Q: A tyrosine near the end of the target chain stands out beside a site rich in leucines. The target is a winged helix-turn-helix transcriptional regulator from Natronomonas, possibly just one domain of it.

Target sequence: MIDRLARQLRKEERDLLVLEAVLSHHPIGISRIAEVTGIDEHKTRYSLRMLEDDGLVDPTPNGAVPVDGVAGRVDEINAGLDALCERVDDLKRYGST

Starting 85-residue minibinder: SEEEKEFWKEVEELREELREGAKKYEASEEAQEMMEEIFDEMVEMLKSMSFIFQRYVFLVFKIKMLGWLEVLEERYEKRKAEEAS

Modelled complex:
Amino acid sequence: MIDRLARQLRKEERDLLVLEAVLSHHPIGISRIAEVTGIDEHKTRYSLRMLEDDGLVDPTPNGAVPVDGVAGRVDEINAGLDALCERVDDLKRYGST
Amino acid sequence: SEEEKEFWKEVEELREELREGAKKYEASEEAQEMMEEIFDEMVEMLKSMSFIFQRYVFLVFKIKMLGWLEVLEERYEKRKAEEAS
């Protein structure tokens, strides 16, 4: 069970790791993304295709770049997730003493 | 899509697991209400994002909420051990 959950998390994180590589290093090509993420080129190409289809990255002759506004959306999602996790931490402390 | 339907089924399965665990480990009514409010906030946040982000946010949230059940279980078992001594 724990091993399956860990594998599931890694699969879900692959697209986000590729997106972060694009946000951090744009313009960036498949080989360089694969190098910095440790994801093989086949899966990297697939993840880039998914991100392009979702409107998160654009291809250019010099490599992938993020769509305008995506960095801001990622920041908003991370801030919202942090706030949500803080609420769960409050729940865990509820009744502790 | 079929993947999205399965995702929302997984979301509801987690909510039911939390409800069952909270009852099993005797969480207070207030804690159960807090859990429901937090879960509702997570669901509302998911509605504003694409599926790729929904999967990630839900998995992080699931790990955190299952951590809450572990806290409840630990406290429950401590109480039962003290009652038996």
């Amino acid at each position: 069970m724990i091993d399956r959950l860990a594998r599931q998390l890694r699969k879900e994180e692959r697209d986000l790791l590729v997106l972060e590589a694009v946000l951090s290093h744009h313009p960036i090509g498949i080989s360089r993304i694969a190098e910095v993420t440790g994801i093989d080129e086949h899966k990297t190409r697939y993840s880039l295709r998914m991100l392009e289809d979702d409107g998160l990255v654009d291809p250019t002759p010099n490599g992938a770049v993020p769509v305008d506004g995506v960095a801001g959306r990622v920041d908003e999602i991370n801030a919202g997730l942090d706030a949500l996790c803080e609420r769960v931490d409050d729940l865990k402390r509820y009744g502790s003493t | 899509s079929e993947e999205e339907k399965e995702f929302w089924k997984e979301v509801e399965e987690l909510r039911e697991e939390l409800r069952e665990g909270a009852k099993k480990y005797e969480a207070s009514e207030e804690a159960q209400e807090m859990m429901e409010e937090i879960f509702d906030e997570m669901v509302e946040m998911l509605k504003s994002m694409s599926f790729i982000f929904q999967r990630y946010v839900f998995l992080v949230f699931k790990i955190k909420m299952l951590g809450w059940l572990e806290v409840l279980e630990e406290r429950y078992e401590k109480r039962k051990a003290e009652e038996a001594s």

How do they meet?

A: Every structure and outcome here is computed, with binding judged from modelled interfaces rather than measured. That tyrosine, target Y94, lies against the binder's second helix, which also covers target L84, R87 and L91. The third helix reaches target E12, L16, D54 and L81. Each mutant is compared with the parent, the best design so far.

Q: What happens with Y56M, V60W and R75L in the binder's third helix?

A: The predicted effect is negative. M56 keeps target L16 but loses L81, while the bulky W60 spreads from L81 onto L84 and C85. L75 gives up the hydrogen bond to the backbone of target K92, and binder K64 loses its salt bridge to D89. No single swap can be blamed.

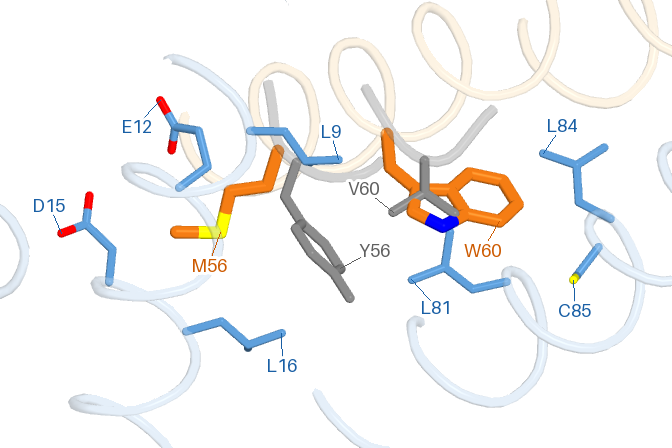
Y56M and V60W near target L16, L81, L84 and C85, with old side chains gray, new ones orange and target residues blue. Each close-up shows one of several predicted models, with close polar atoms joined by dashes; the text goes by what most predictions agree on, which may be fewer bonds.

Q: And E10D, E30K and I38V?

A: Predicted binding is about the same, so the parent stays. Binder position 10 hardly reaches the target, and position 30 rests on target Y94 with either charge. The shorter V38 keeps target R87 but lets go of V88 and L91, with no evident net cost.

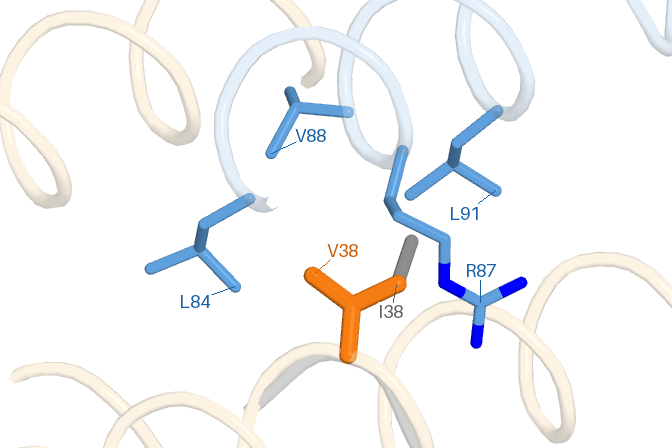
I38V beside target R87, V88 and L91.

Q: How does the mutant with M42W, R55K and R75L fare?

A: It is predicted to impair binding. W42 sits on target L84 as methionine does, but binder F61 loses that leucine. K55, though still positive, fails to keep arginine's salt bridge to target E12, and L75 again lacks the bond to K92. The lost polar links may contribute.

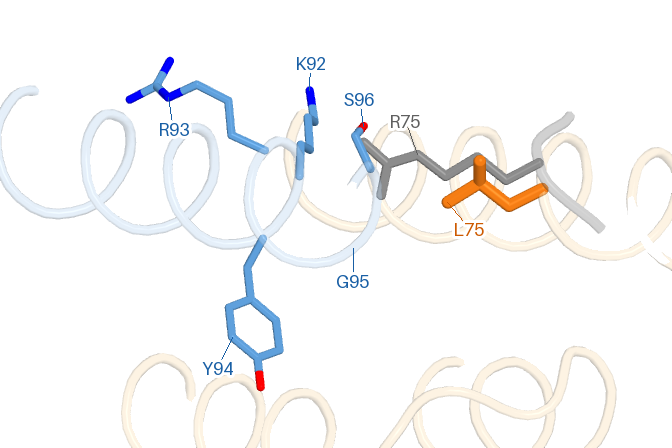
R75L beside target K92, G95 and S96.

Q: What about M34Y, I38V and M42Q, all in the second helix?

A: Their predicted effect is negative. Y34 adds hydrogen bonds to target R87 and D90, but V38 loses V88 and L91, Q42 sets a polar amide against L84, and binder K64 parts from D89. New hydrogen bonds do not guarantee a better interface.

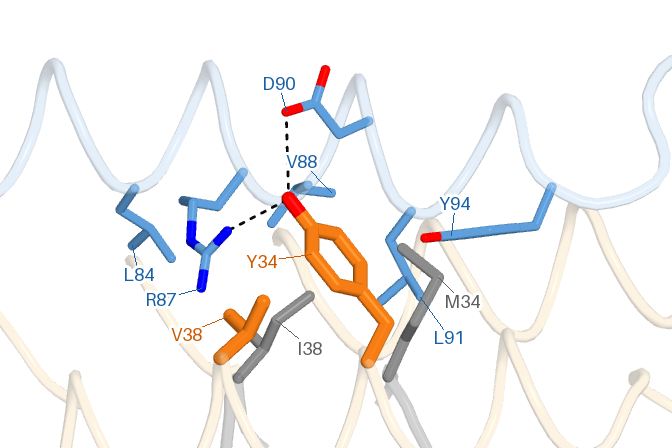
M34Y and I38V among target R87, V88, D90, L91 and Y94.

Q: Do M45Y, M65V and R75Y make a difference?

A: The predicted effect is neutral, and they are not kept. Y45 adds hydrogen bonds to the backbone of target E76 and I77, while V65 preserves the contact with V88. Y75 stays on target G95 and S96 without bonding to K92, so that bond appears dispensable, at least in this combination.

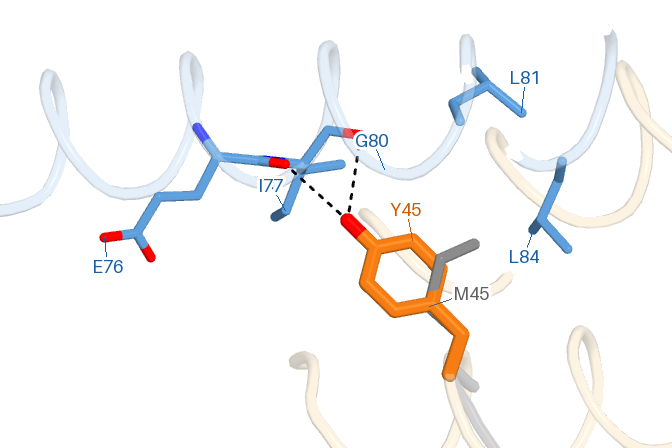
M45Y beside target E76, I77, G80 and L84.

Q: What does L59S do alone?

A: It is predicted to improve binding, and this mutant becomes the parent. Leucine lies against target Q8, L9 and E12, whereas serine hydrogen bonds to E12. A small hydroxyl plausibly suits that charged neighbor better, and may let the helix settle differently. Further along, binder S50 and the backbone of F51 gain hydrogen bonds to target D54, and binder I52 reaches target M50.

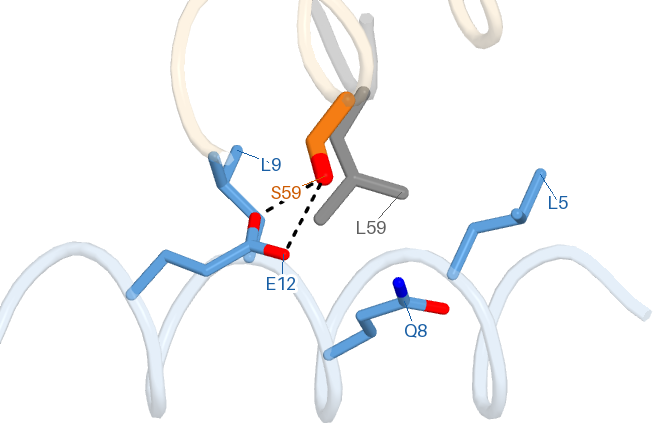
L59S beside target Q8, L9 and E12.

Q: On that parent, what comes of Y56F?

A: Predicted binding holds level, and tyrosine stays. Phenylalanine covers the same target leucines, L9, L16 and L81, and also touches E12. The hydroxyl therefore seems to add little in this largely nonpolar spot.

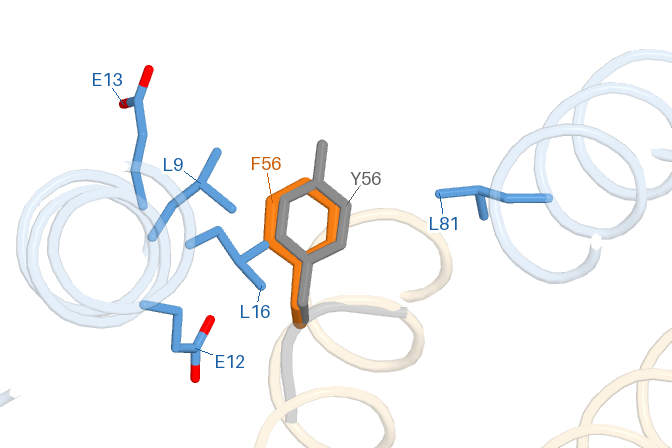
Y56F among target L9, E12, L16 and L81.

Q: And M45S in the second helix?

A: The prediction hardly moves, so the parent is unchanged. Methionine lies over target G80 and L81, while serine only grazes L84. Losing that packing at no clear cost suggests that binder position 45 carries little of the interface.

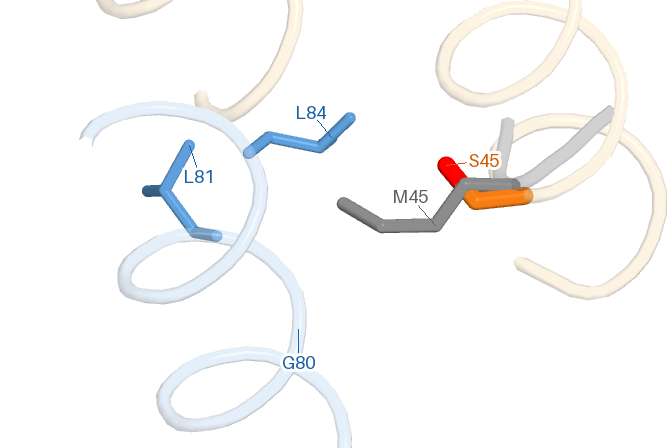
M45S near target G80, L81 and L84.

Q: What about Y56L?

A: This swap is predicted to impair binding. Tyrosine spans target L9, L16 and L81, but leucine only brushes E12 and L16, and binder K62 and I63 come away from target L5. Since phenylalanine is tolerated, the position probably needs the reach and broad face of an aromatic ring, beyond simple hydrophobicity.

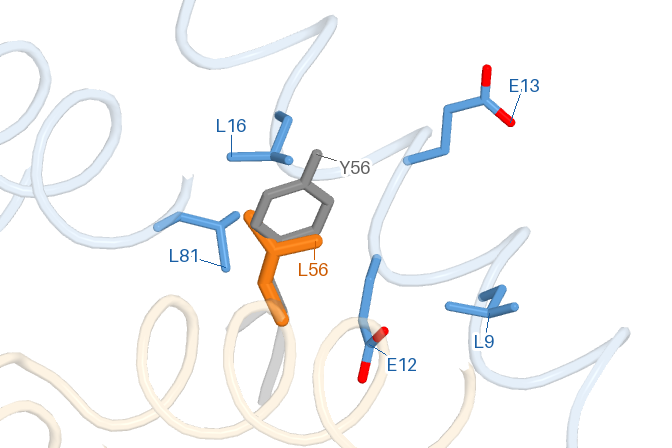
Y56L among target L9, E12, L16 and L81.

Q: How does S28Q, in the loop before the second helix, turn out?

A: Its predicted effect is neutral, and it is set aside. Glutamine reaches target Y94, which serine only skims, and binder Y56 gains a hydrogen bond to N78. Meanwhile binder S50 and F51 lose their bonds to target D54, so gains and losses may cancel.

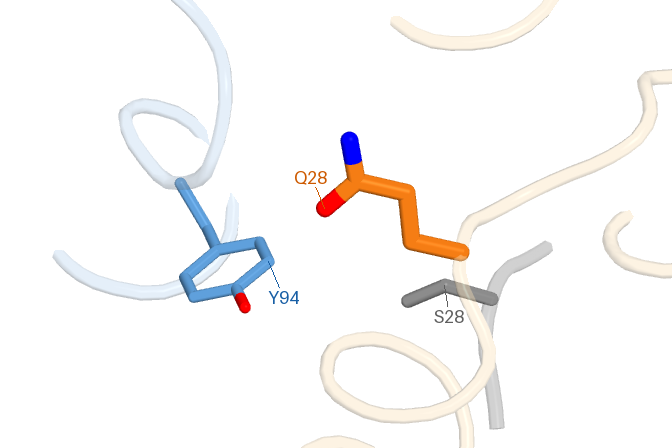
S28Q beside target Y94.

Q: What follows from A31V, M34G and F53Y?

A: The predicted effect is positive, and all three pass into the new parent. V31, like alanine, hardly touches target L91 and Y94, and G34 gives up methionine's packing on them. Y53 occupies the same pocket as phenylalanine, formed by target L16, L19, L56, V74 and I77. Binder V71 gains target K92, but other packing is lost. The contacts do not explain the gain, and no swap can take sole credit.

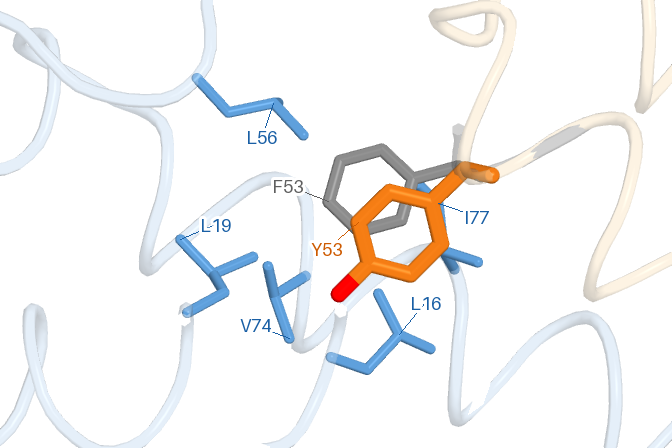
F53Y among target L16, L19, L56, V74 and I77.

Q: What does Y53T do to this parent?

A: It is predicted to impair binding severely. Threonine keeps target I77 but loses L16, L19, L56 and V74. The short side chain probably leaves empty a hydrophobic pocket that either aromatic ring fills. As a lone swap, it is strong evidence that binder position 53 is an anchor.

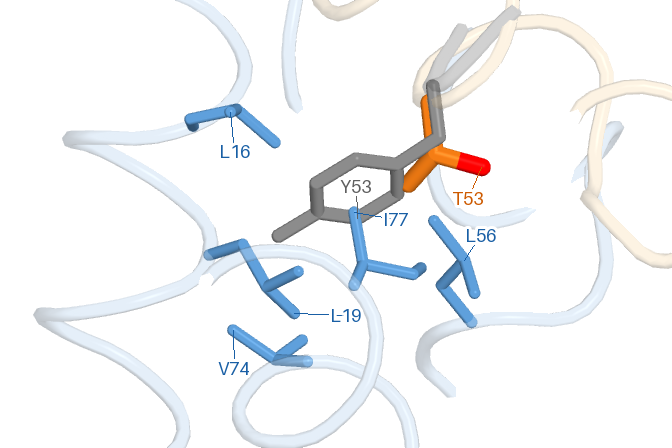
Y53T among target L16, L19, L56, V74 and I77.

Q: And Y25K, I38M and I52D?

A: The predicted effect is strongly negative, and the complex is too uncertain for its contacts to be read. In the parent, Y25 has no stable target contact, I38 lies on target R87, V88 and L91, and I52 on target M50, L51 and D54. An aspartate at 52 could both sacrifice packing and repel D54, but that is conjecture.

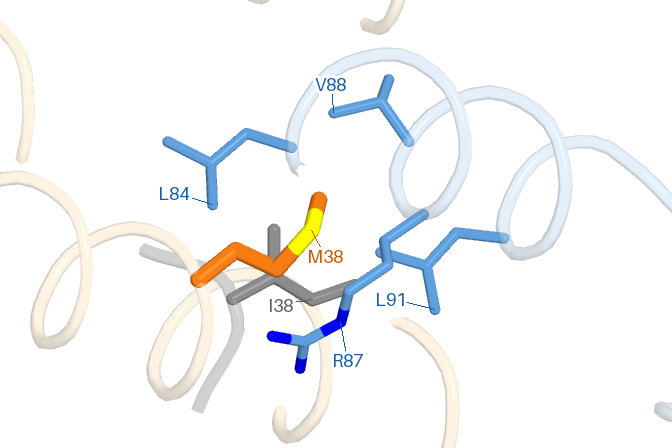
I38M with target R87, V88 and L91.

Q: How about V31I, V71I and R79K?

A: Predicted binding stays much as it is, and none is carried forward. The larger I31 reaches target Y94 and G95, I71 rests on K92 as valine does, and binder position 79 remains out of contact. Extra packing at this edge seems to bring little.

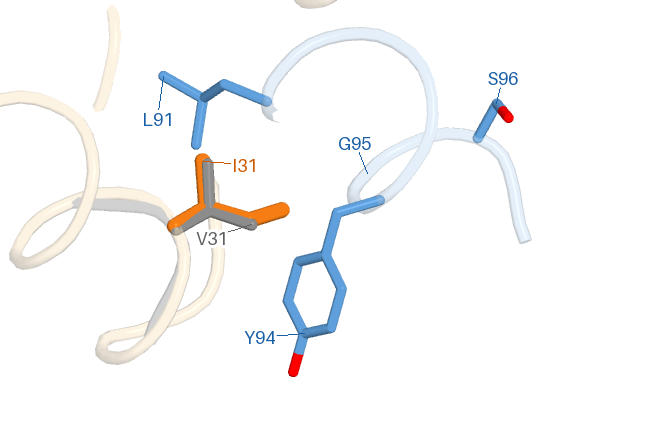
V31I near target L91, Y94 and G95.

Q: What is the outcome of E26Q?

A: No real change is predicted, so the parent stands. Neither glutamate nor glutamine at this binder loop position holds on to the target, which is probably why removing the charge matters little.

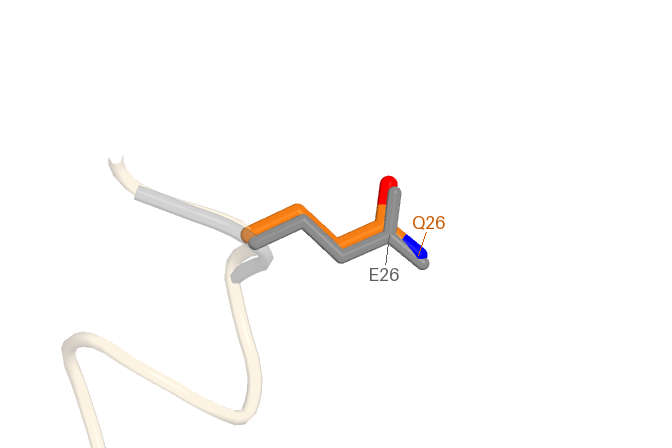
E26Q, with no target residue near enough to draw.

Q: What about E41Y, S50A and V57T?

A: Together they are predicted to impair binding greatly. Y41 still touches target L84 and R87 but cannot form glutamate's salt bridge with R87. A50 lacks the hydroxyl that bonds to target D54, and binder F51 and I52 lose neighboring contacts. T57 brings a polar group where valine rests on target L81, and makes only faint contact. Any of these could contribute.

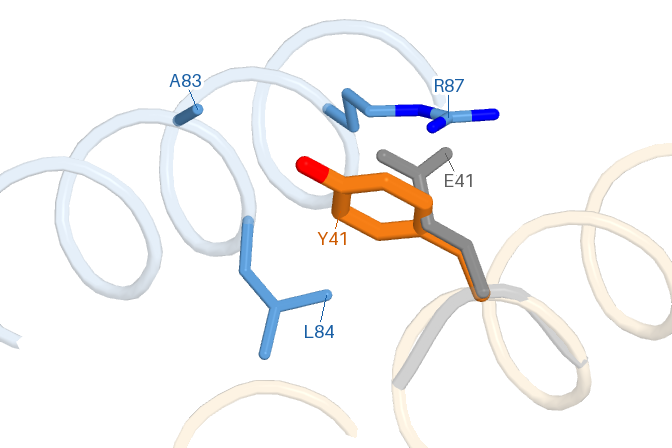
E41Y beside target L84 and R87.

Q: And A27Q, E37Q and I52H?

A: The predicted effect is large and negative. Binder position 27 stays clear of the target, and 37 only grazes R87, before and after. H52 gains a hydrogen bond to target D15 and keeps its backbone bond to D54, but leaves M50 and L51. Binder F51 also loses its bond to D54. The lost nonpolar packing at 52 is a likely cause, though untested alone.

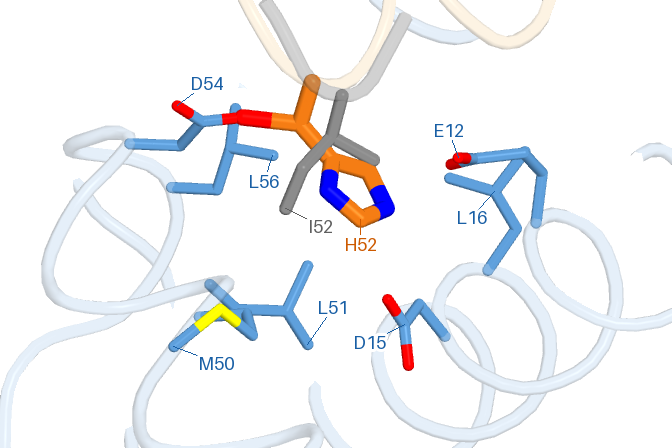
I52H among target D15, M50, L51 and D54.

Q: What do S28K, M42F and R55H give?

A: A steep drop in binding is predicted. K28 just brushes target T97, and F42 keeps methionine's contact with L84. H55, shorter than arginine and mostly uncharged, loses the salt bridge to target E12. That echoes R55K, but both mutants also put a ring at binder position 42, so the causes cannot be separated.

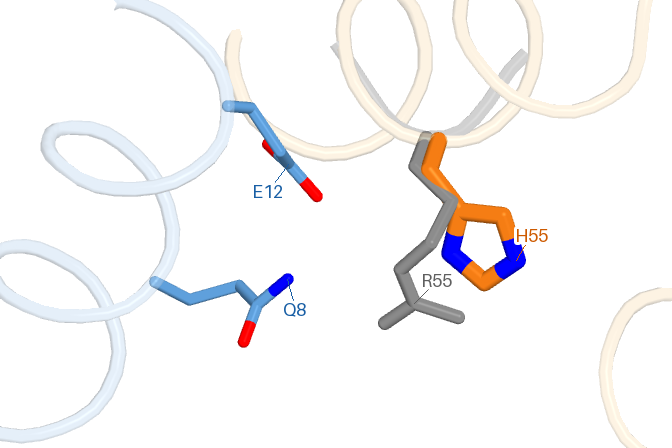
R55H near target Q8 and E12.

Q: How do I52G, S59N and I63V fare?

A: They are predicted to impair binding heavily. G52 has no side chain to cover target M50 and L51, and binder S50 and F51 lose their bonds to D54. N59 still bonds to target E12 but leaves L9, while V63 shifts from L5 to L9. Glycine may loosen the start of the third helix, although the other swaps could share the blame.

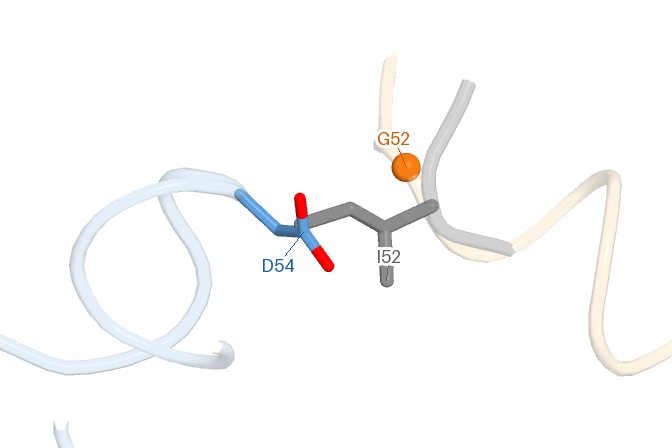
I52G beside target D54, with the old binder laid onto the new pose.

Q: Which design comes out best overall?

A: The one carrying A31V, M34G, F53Y and L59S. It is predicted to bind far better than the starting design, with a confidently modelled interface.

Its sequence: SEEEKEFWKEVEELREELREGAKKYEASEEVQEGMEEIFDEMVEMLKSMSFIYQRYVFSVFKIKMLGWLEVLEERYEKRKAEEAS

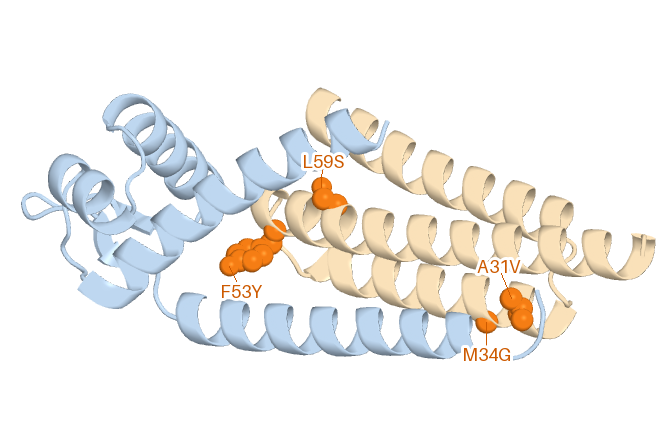
The whole final complex, with the target pale blue, the binder pale orange and side chains that differ from the start as orange spheres.

Q: What does this target want from a binder?

A: The predictions most clearly favor aromatic rings at binder position 53, in the pocket of target L16, L19, L56, V74 and I77, and at 56, across target L9, L16 and L81. At 59 they favor serine over leucine, offering a hydrogen bond to target E12.

On evidence from combined swaps, they also favor keeping the binder's nonpolar I52 against target M50 and L51, S50 bonded to D54, and the salt bridges from R55 to target E12 and E41 to target R87. Binder M42 and V57 supply nonpolar cover for target L84 and L81. Position 45 and the edge around target Y94 look tolerant.

The predictions argue against shrinking either ring and, less directly, against a charged, polar or absent side chain at 52, or giving up those salt bridges for extra packing.